The target is the protein component of ribonuclease P from Pseudomonadota, part of the enzyme that matures the 5′ ends of tRNAs. The binding site spans a helix, the neighbouring strands and a lysine-rich loop, and the binder is a nanobody. All structures and effects described here come from computational prediction and may not reflect real binding.

Target sequence: MKVSSLKGNAKFDSIFISNDYQIQAGPFKILLKKNRTNDLSLGLIIPKKKIALASNRNFVKRRVREIIRNEKFLGHDIIFLVKQKIKDFDKTKVKNHINNLKRKLESISNATQSNQ

Starting nanobody: EVQLVESGGGLVQAGGSLRLSCVASGIEIDASRMAWYRQPPGNERDWVATIDDDGTDYADSVKGRFTVSRDNAKNTLYLQMNSLEPEDTATYYCWDAIDEIWGQGTLVTVSS

Computed backbone of the complex, before any changes:
């Protein structure tokens, strides 16, 4: 399943101003907006000052891509961002936060499908 | 405690240049995705330029004329505006995407 990048375009920034859902877990936030295509797009904002090591940023990127790679999210533009600095990067705590985001995303997807 | 304050707006003739500044407090601008927006009189707020760790991007209408940059030591975001046109007349706003904070705006008027 193809996940397109939102990085570096006006649509990416406009999602912050106009989105359908916002969810948070720990230092992480997801914005979700329905689009008019059958595409799934993902934008990632993971500043070096919030997660210093590249390996840790890549760990987060991989986990986020895994939770959104789902046919239920086709037709959506999704932004993931790190809202707060992570000083002591703990993979177990980070996994738990991302799993919490996954559960919240699934709750939104189920509600949206029920209203079809 | 998180505050963005724009300055540098004013009246300038077409073809002229201005540099806008956005001084941030309570956040570090290089730990965020920062943008400039503008609101022409009687119109909606339009995206102008964005800067983050991955680089810069610009609206087509300003590409080649405007340059966004940041000075991390001064915690200040800049917008260098060259070859100004009357259509660039607007209130310009600084925006922090992660904290979702707007500045108060600075008015730029470009006379023909």
């Amino acid at each position: 399943m193809k996940v397109s990048s939102l990085k570096g375009n006006a649509k990416f920034d406009s999602i912050f101003i106009s989105n359908d859902y916002q969810i948070q877990a720990g230092p992480f936030k997801i914005l979700l907006k329905k689009n008019r295509t059958n595409d799934l797009s993902l934008g990632l904002i993971i500043p070096k000052k919030k997660i210093a090591l590249a390996s840790n940023r890549n760990f987060v990127k991989r986990r986020v891509r895994e939770i959104i790679r789902n046919e239920k999210f086709l037709g959506h533009d999704i932004i993931f961002l790190v809202k707060q600095k992570i000083k002591d990067f703990d993979k177990t705590k980070v996994k738990n936060h991302i799993n919490n985001l996954k559960r919240k995303l699934e709750s939104i997807s189920n509600a949206t499908q029920s209203n079809q | 405690e998180v505050q963005l304050v724009e300055s540098g707006g004013g009246l300038v003739q077409a073809g002229g240049s201005l540099r806008l500044s956005c001084v941030a407090s309570g956040i570090e601008i290089d730990a965020s995705r920062m943008a400039w927006y503008r609101q022409p009189p009687g119109n909606e707020r339009d995206w102008v330029a964005t800067i983050d760790d991955d680089g810069t991007d610009y609206a087509d209408s300003v590409k080649g004329r405007f340059t966004v940059s940041r000075d991390n030591a001064k915690n200040t975001l800049y917008l260098q505006m060259n070859s100004l046109e009357p259509e660039d007349t607007a209130t310009y706003y600084c925006w922090d995407a992660i904290d979702e904070i707007w500045g108060q705006g600075t008015l730029v008027t470009v006379s023909s």

Residues are numbered sequentially along each chain, not by an antibody scheme. Each variant makes one change to the reference, the best design up to that point, which is initially the starting nanobody.

## Variant 1: E28G

If E28G is introduced into the binder, binding is predicted to weaken sharply. E28, in CDR1, forms a salt bridge with target K49, and with glycine there the complex cannot be modelled with confidence. The loss of an acid facing the lysine-rich loop is a likely cause, though glycine may also loosen CDR1.

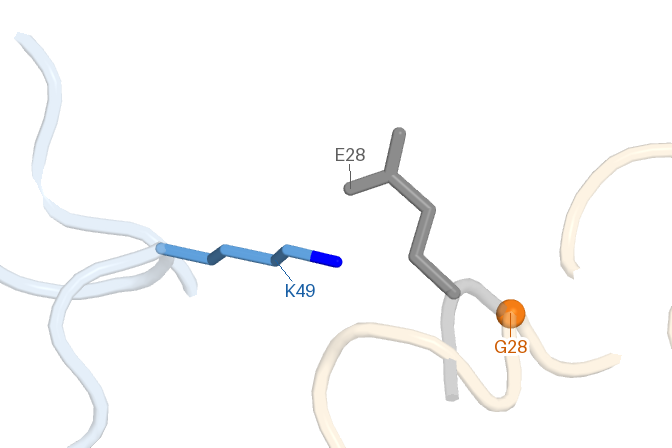
E28G beside target K49, with the old side chain in gray, the new residue in orange and the target in blue. These views use one predicted model apiece and draw its polar contacts as dashes; the text follows the consensus of the predictions, so the two can differ.

## Variant 2: I29V

I29V: a much better binder, by prediction. Neither isoleucine nor valine at this CDR1 position touches the target consistently, and nearby binder A31 loses its contact with target K50. The contacts do not explain the gain; the smaller side chain may help the loop settle. I29V becomes part of the reference.

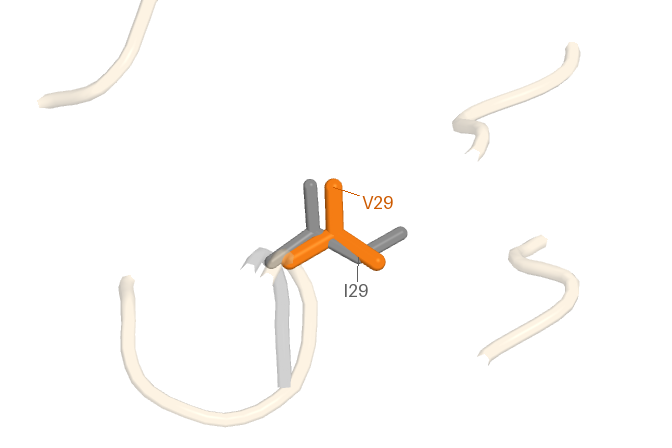
I29V, with no target residue close enough to be drawn.

## Variant 3: D57R

With D57R, the binder's predicted affinity falls. D57, in CDR2, lies against target N9 and hydrogen bonds to it. Arginine instead contacts target G8 and forms a salt bridge with target D13, while binder R33 and W47 also lose contacts with N9. The new charge pair and the extra packing by R33 apparently do not repay the disruption around N9.

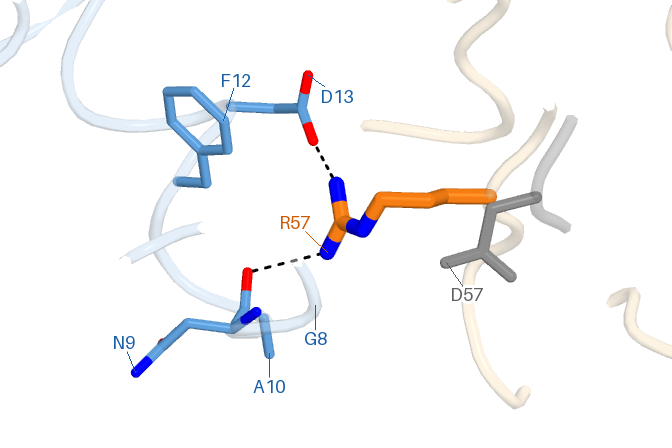
D57R with target G8, N9, A10, F12 and D13.

## Variant 4: R33W

In the R33W variant, predicted recognition of the target is far poorer than in the reference. R33, in CDR1, does several jobs on the target helix: it hydrogen bonds to N9, rests against F12 and forms a salt bridge with D13. Tryptophan yields no reliable model of the complex, plausibly because its rigid, uncharged ring cannot reproduce that combination.

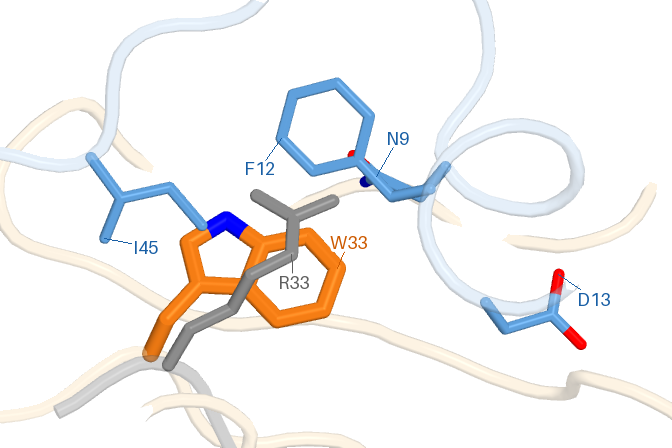
R33W with target N9, F12, D13 and I45.

## Variant 5: A35V

If A35V is introduced, binding is expected to stay about the same. A35, in CDR1, only grazes target D13. Valine sits more firmly against it, and binder W95 gains contact with target I17. There seems to be room for the extra bulk but little benefit, and the reference keeps alanine.

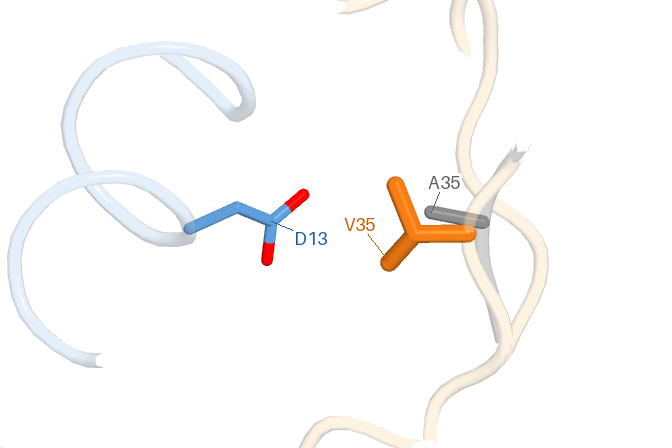
A35V beside target D13.

## Variant 6: I98V

I98V: a worse binder in the prediction. I98, in CDR3, nestles against target I45, P47 and K83, and its backbone hydrogen bonds to K83. Valine retains only the packing against K83. Being one carbon smaller, it appears unable to reach across this nonpolar patch.

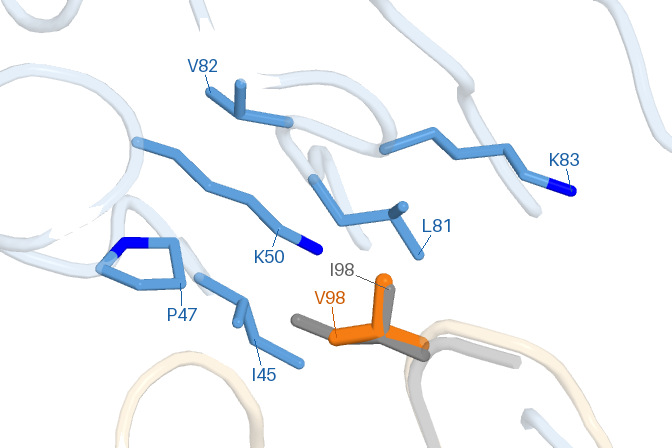
I98V with target I45, P47, K50, L81, V82 and K83.

## Variant 7: I98Y

The I98Y change makes computed affinity fall steeply. Where isoleucine fits against target I45, P47 and K83, tyrosine leaves the binding mode uncertain. Together with the valine result, this suggests a patch with a narrow preference for size and shape, which a large aromatic ring overshoots.

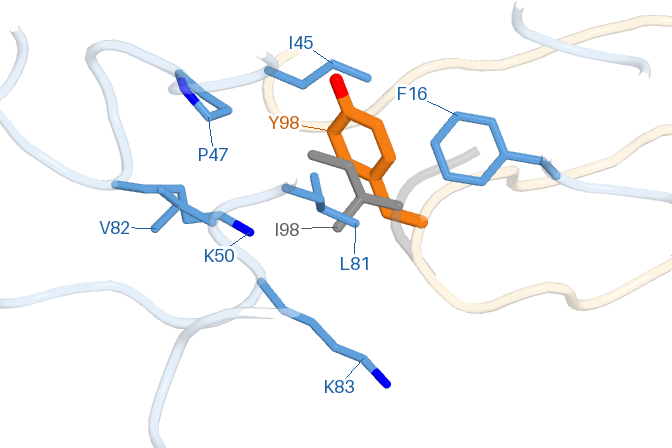
I98Y with target F16, I45, P47, K50, L81, V82 and K83.

## Variant 8: R33L

In the R33L variant, modelled recognition is poorer than in the reference. Leucine lies against target F12 and I45, but it cannot make arginine's bonds to target N9 and D13. Binder W47 and D57 lose their hold on N9 too. New contacts elsewhere, including a salt bridge from binder D54 to target K7, do not compensate. Nonpolar packing seems to be only part of what position 33 must supply.

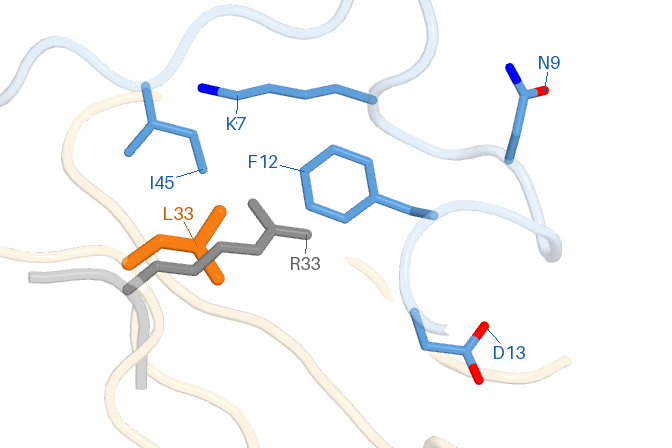
R33L with target K7, N9, F12, D13 and I45.

## Variant 9: E100L

If E100L is introduced, binding is predicted to become much weaker. E100, in CDR3, forms a salt bridge with K29 on a target strand. Leucine is similar in size but uncharged, and no dependable bound structure emerges. The charge pair probably helps fix CDR3 in place.

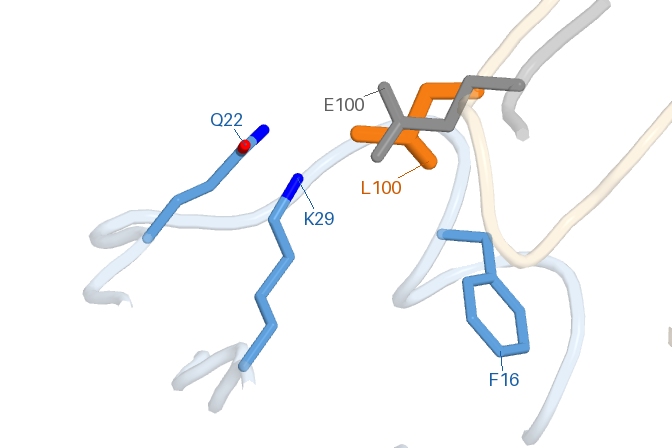
E100L with target F16, Q22 and K29.

## Variant 10: T56I

T56I: a better binder, as computed. Position 56, in CDR2, makes no lasting contact with the target as either threonine or isoleucine, so the contacts offer no explanation. An indirect effect on the shape of CDR2 is possible. The reference now carries I29V/T56I.

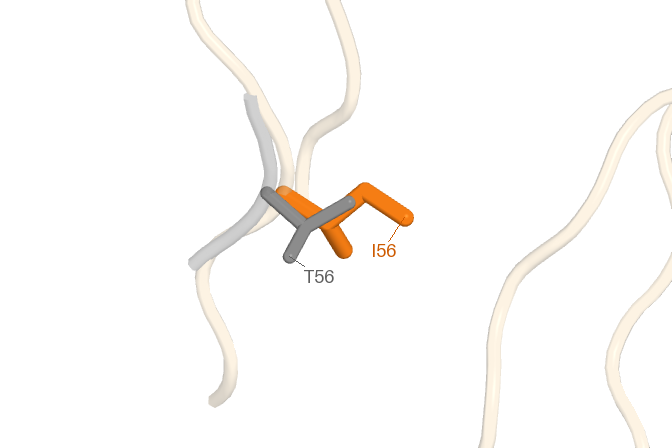
T56I, with no target residue near enough to be shown.

## Variant 11: A97R

When the binder is modified by A97R, its predicted affinity drops sharply. The methyl group of A97, in CDR3, rests on target F16. With arginine, the binder cannot be placed confidently on the target. A long cation may crowd this spot and disturb binder R33, which already pairs with the nearby target D13.

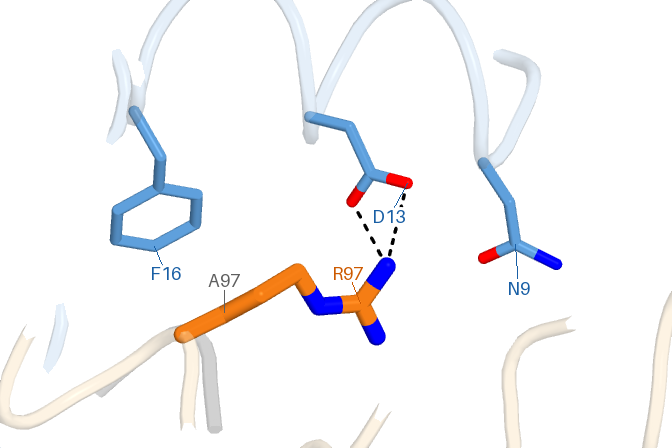
A97R with target N9, D13 and F16.

## Variant 12: E100D

In the E100D variant, predicted recognition is far poorer than in the reference. Aspartate keeps the negative charge, yet it loses the salt bridge with target K29 and merely brushes target F16. Binder D99 pairs with target K83 and binder Y37 hydrogen bonds to target D13, without rescuing the design. Reach appears to matter as well as charge.

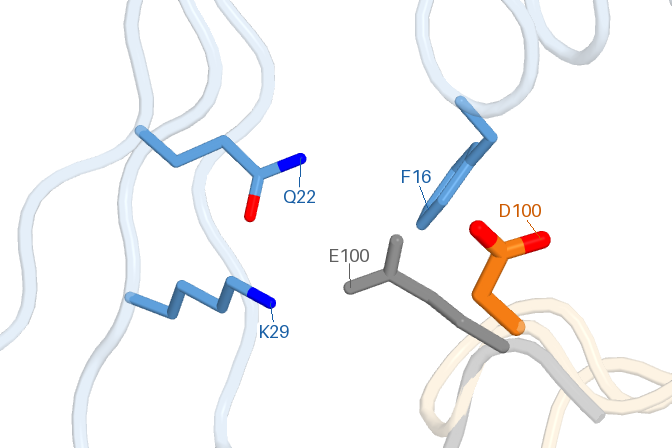
E100D with target F16, Q22 and K29.

## Variant 13: D53I

If D53I is introduced, binding is expected to weaken greatly. D53, in CDR2, hydrogen bonds to the backbone of target K48. An isoleucine side chain cannot make that bond, and the modelled complex becomes unreliable. The acid probably anchors CDR2 to the lysine-rich loop, whose positive charge also suits it.

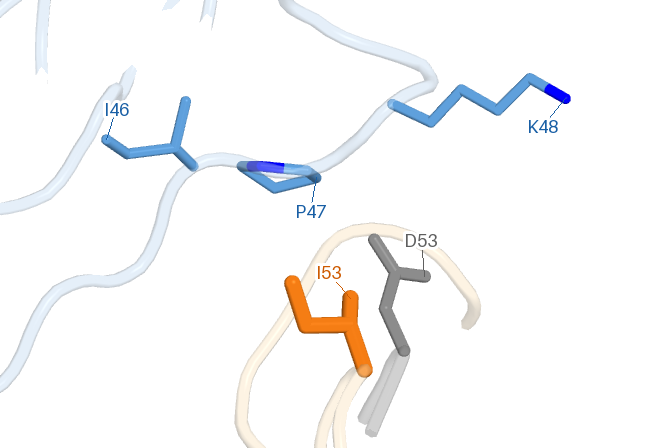
D53I with target I46, P47 and K48.

## Variant 14: A97K

A97K: a predicted loss of binding. Lysine keeps alanine's contact with target F16 and adds a salt bridge with target D13. However, binder R33 loses its own bridge to D13, and binder Y37 and W47 lose packing on the target helix. Despite some new hydrogen bonds, the lysine seems to displace a better partner, consistent with the poor result for arginine here.

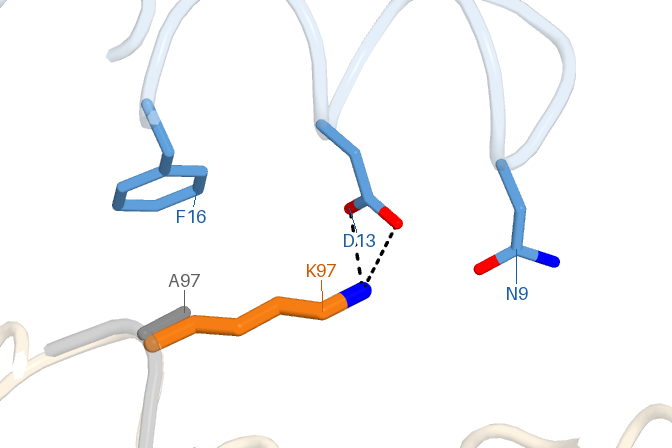
A97K with target N9, D13 and F16.

## Variant 15: T50V

With T50V, the binder's computed affinity rises. T50, in CDR2, touches target N9 and hydrogen bonds to target D13. Valine has nearly the same shape and keeps the N9 contact, but gives up the bond. Binder W47 gains packing on D13 and binder E100 on target F16, while binder Y37 leaves target I17. The hydroxyl may be dispensable because D13 has other partners. The reference becomes I29V/T50V/T56I.

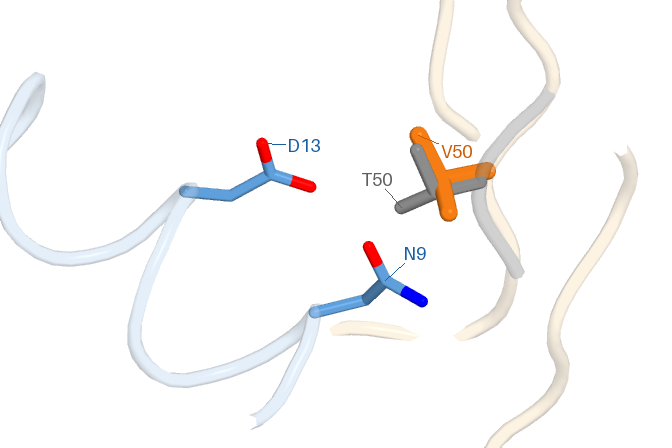
T50V with target N9 and D13.

## Variant 16: D30S

In the D30S variant, recognition is predicted to be poorer than in the reference. D30, in CDR1, lies against target K49 and forms a salt bridge with it. Serine stays in contact but offers only a neutral hydrogen bond, and packing by binder R33 on target I45 and binder E100 on target F16 is lost. As at position 28, K49 seems to favor an acidic partner.

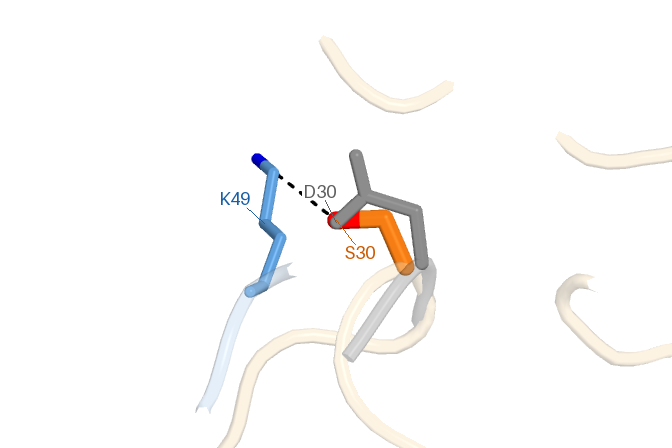
D30S beside target K49.

## Variant 17: E100R

If E100R is introduced, modelled binding weakens severely. Glutamate rests on target F16 and pairs with target K29. Arginine loses that pairing and instead hydrogen bonds to target Q22 and the backbone of target F16 and I17. These bonds, and a new bridge from binder D99 to target K83, are evidently poor substitutes. The common thread with leucine and aspartate is the missing salt bridge to K29.

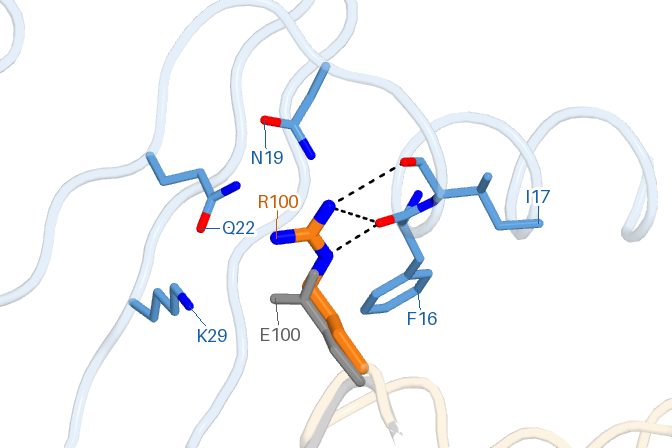
E100R with target F16, I17, N19, Q22 and K29.

## Variant 18: I98K

I98K: a much worse binder, by prediction. Isoleucine covers target I45, P47 and K83, whereas lysine gives no trustworthy arrangement of the complex. It would bring a positive charge to a nonpolar patch flanked by target K50 and K83, which is probably unfavorable on both counts.

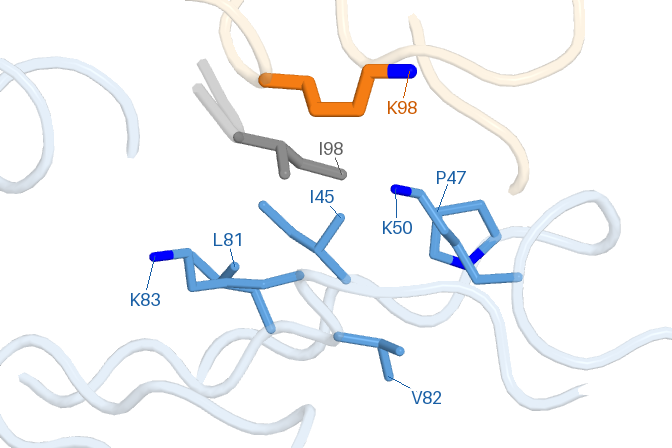
I98K with target I45, P47, K50, L81, V82 and K83.

## Variant 19: R33K

With R33K, predicted affinity falls a long way. Lysine preserves the charge, the hydrogen bond to target N9 and the contact with target I45, but loses both the salt bridge with target D13 and the packing on target F12. Binder Y37 moves onto D13, while binder W95 and E100 lose helix contacts. Arginine's broad, flat guanidinium group appears to span this site in a way that a single amine cannot.

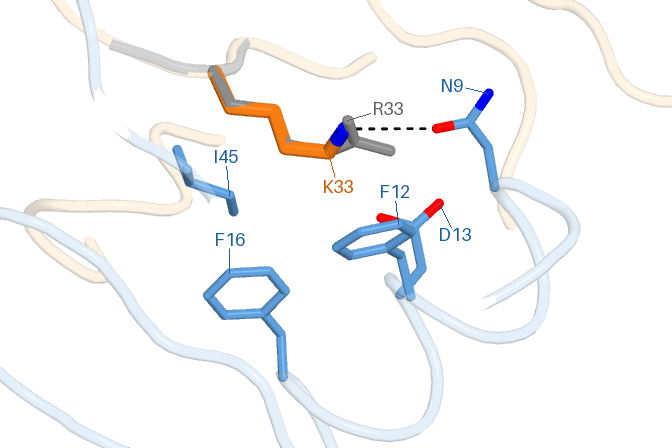
R33K with target N9, F12, D13, F16 and I45.

## What the target favors

The best design is I29V/T50V/T56I, which is predicted to bind far better than the starting nanobody and has a confidently modelled interface.

Final nanobody: EVQLVESGGGLVQAGGSLRLSCVASGIEVDASRMAWYRQPPGNERDWVAVIDDDGIDYADSVKGRFTVSRDNAKNTLYLQMNSLEPEDTATYYCWDAIDEIWGQGTLVTVSS

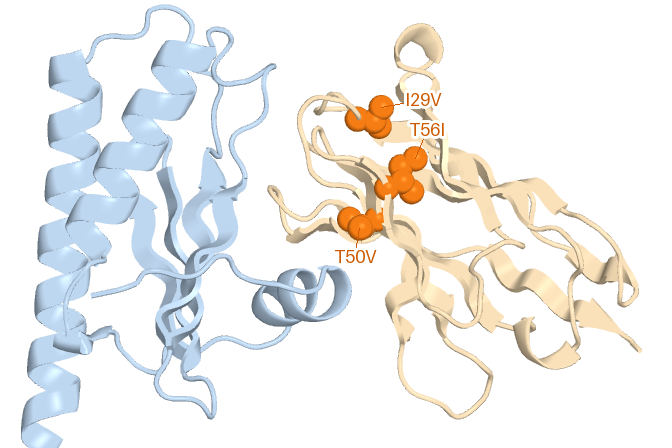
The final complex, with the target in pale blue, the binder in pale orange and the side chains that differ from the start as orange spheres.

The predictions favor acids facing the target's lysines: binder E28 and D30 at K49, D53 at the backbone of K48, and E100 at K29, where glutamate's length seems necessary. On the target helix they favor arginine at binder position 33, which links N9, F12 and D13 and also reaches I45, with binder D57 supporting the hold on N9.

The nonpolar contacts call for a close fit: a small residue at binder position 97 against target F16, and isoleucine at 98 against target I45, P47 and K83. Binder W47, W95 and W102 also cover the helix, though no variant tests them.

The predictions argue against removing the acids, adding positive charge at binder positions 57, 97, 98 or 100, and placing large aromatics at 33 or 98. Even R33K, E100D and I98V, conservative as they look, are disfavored. The predicted gains come from modest aliphatic substitutions: valine at 50 against target N9, and valine at 29 and isoleucine at 56, both outside steady contact with the target.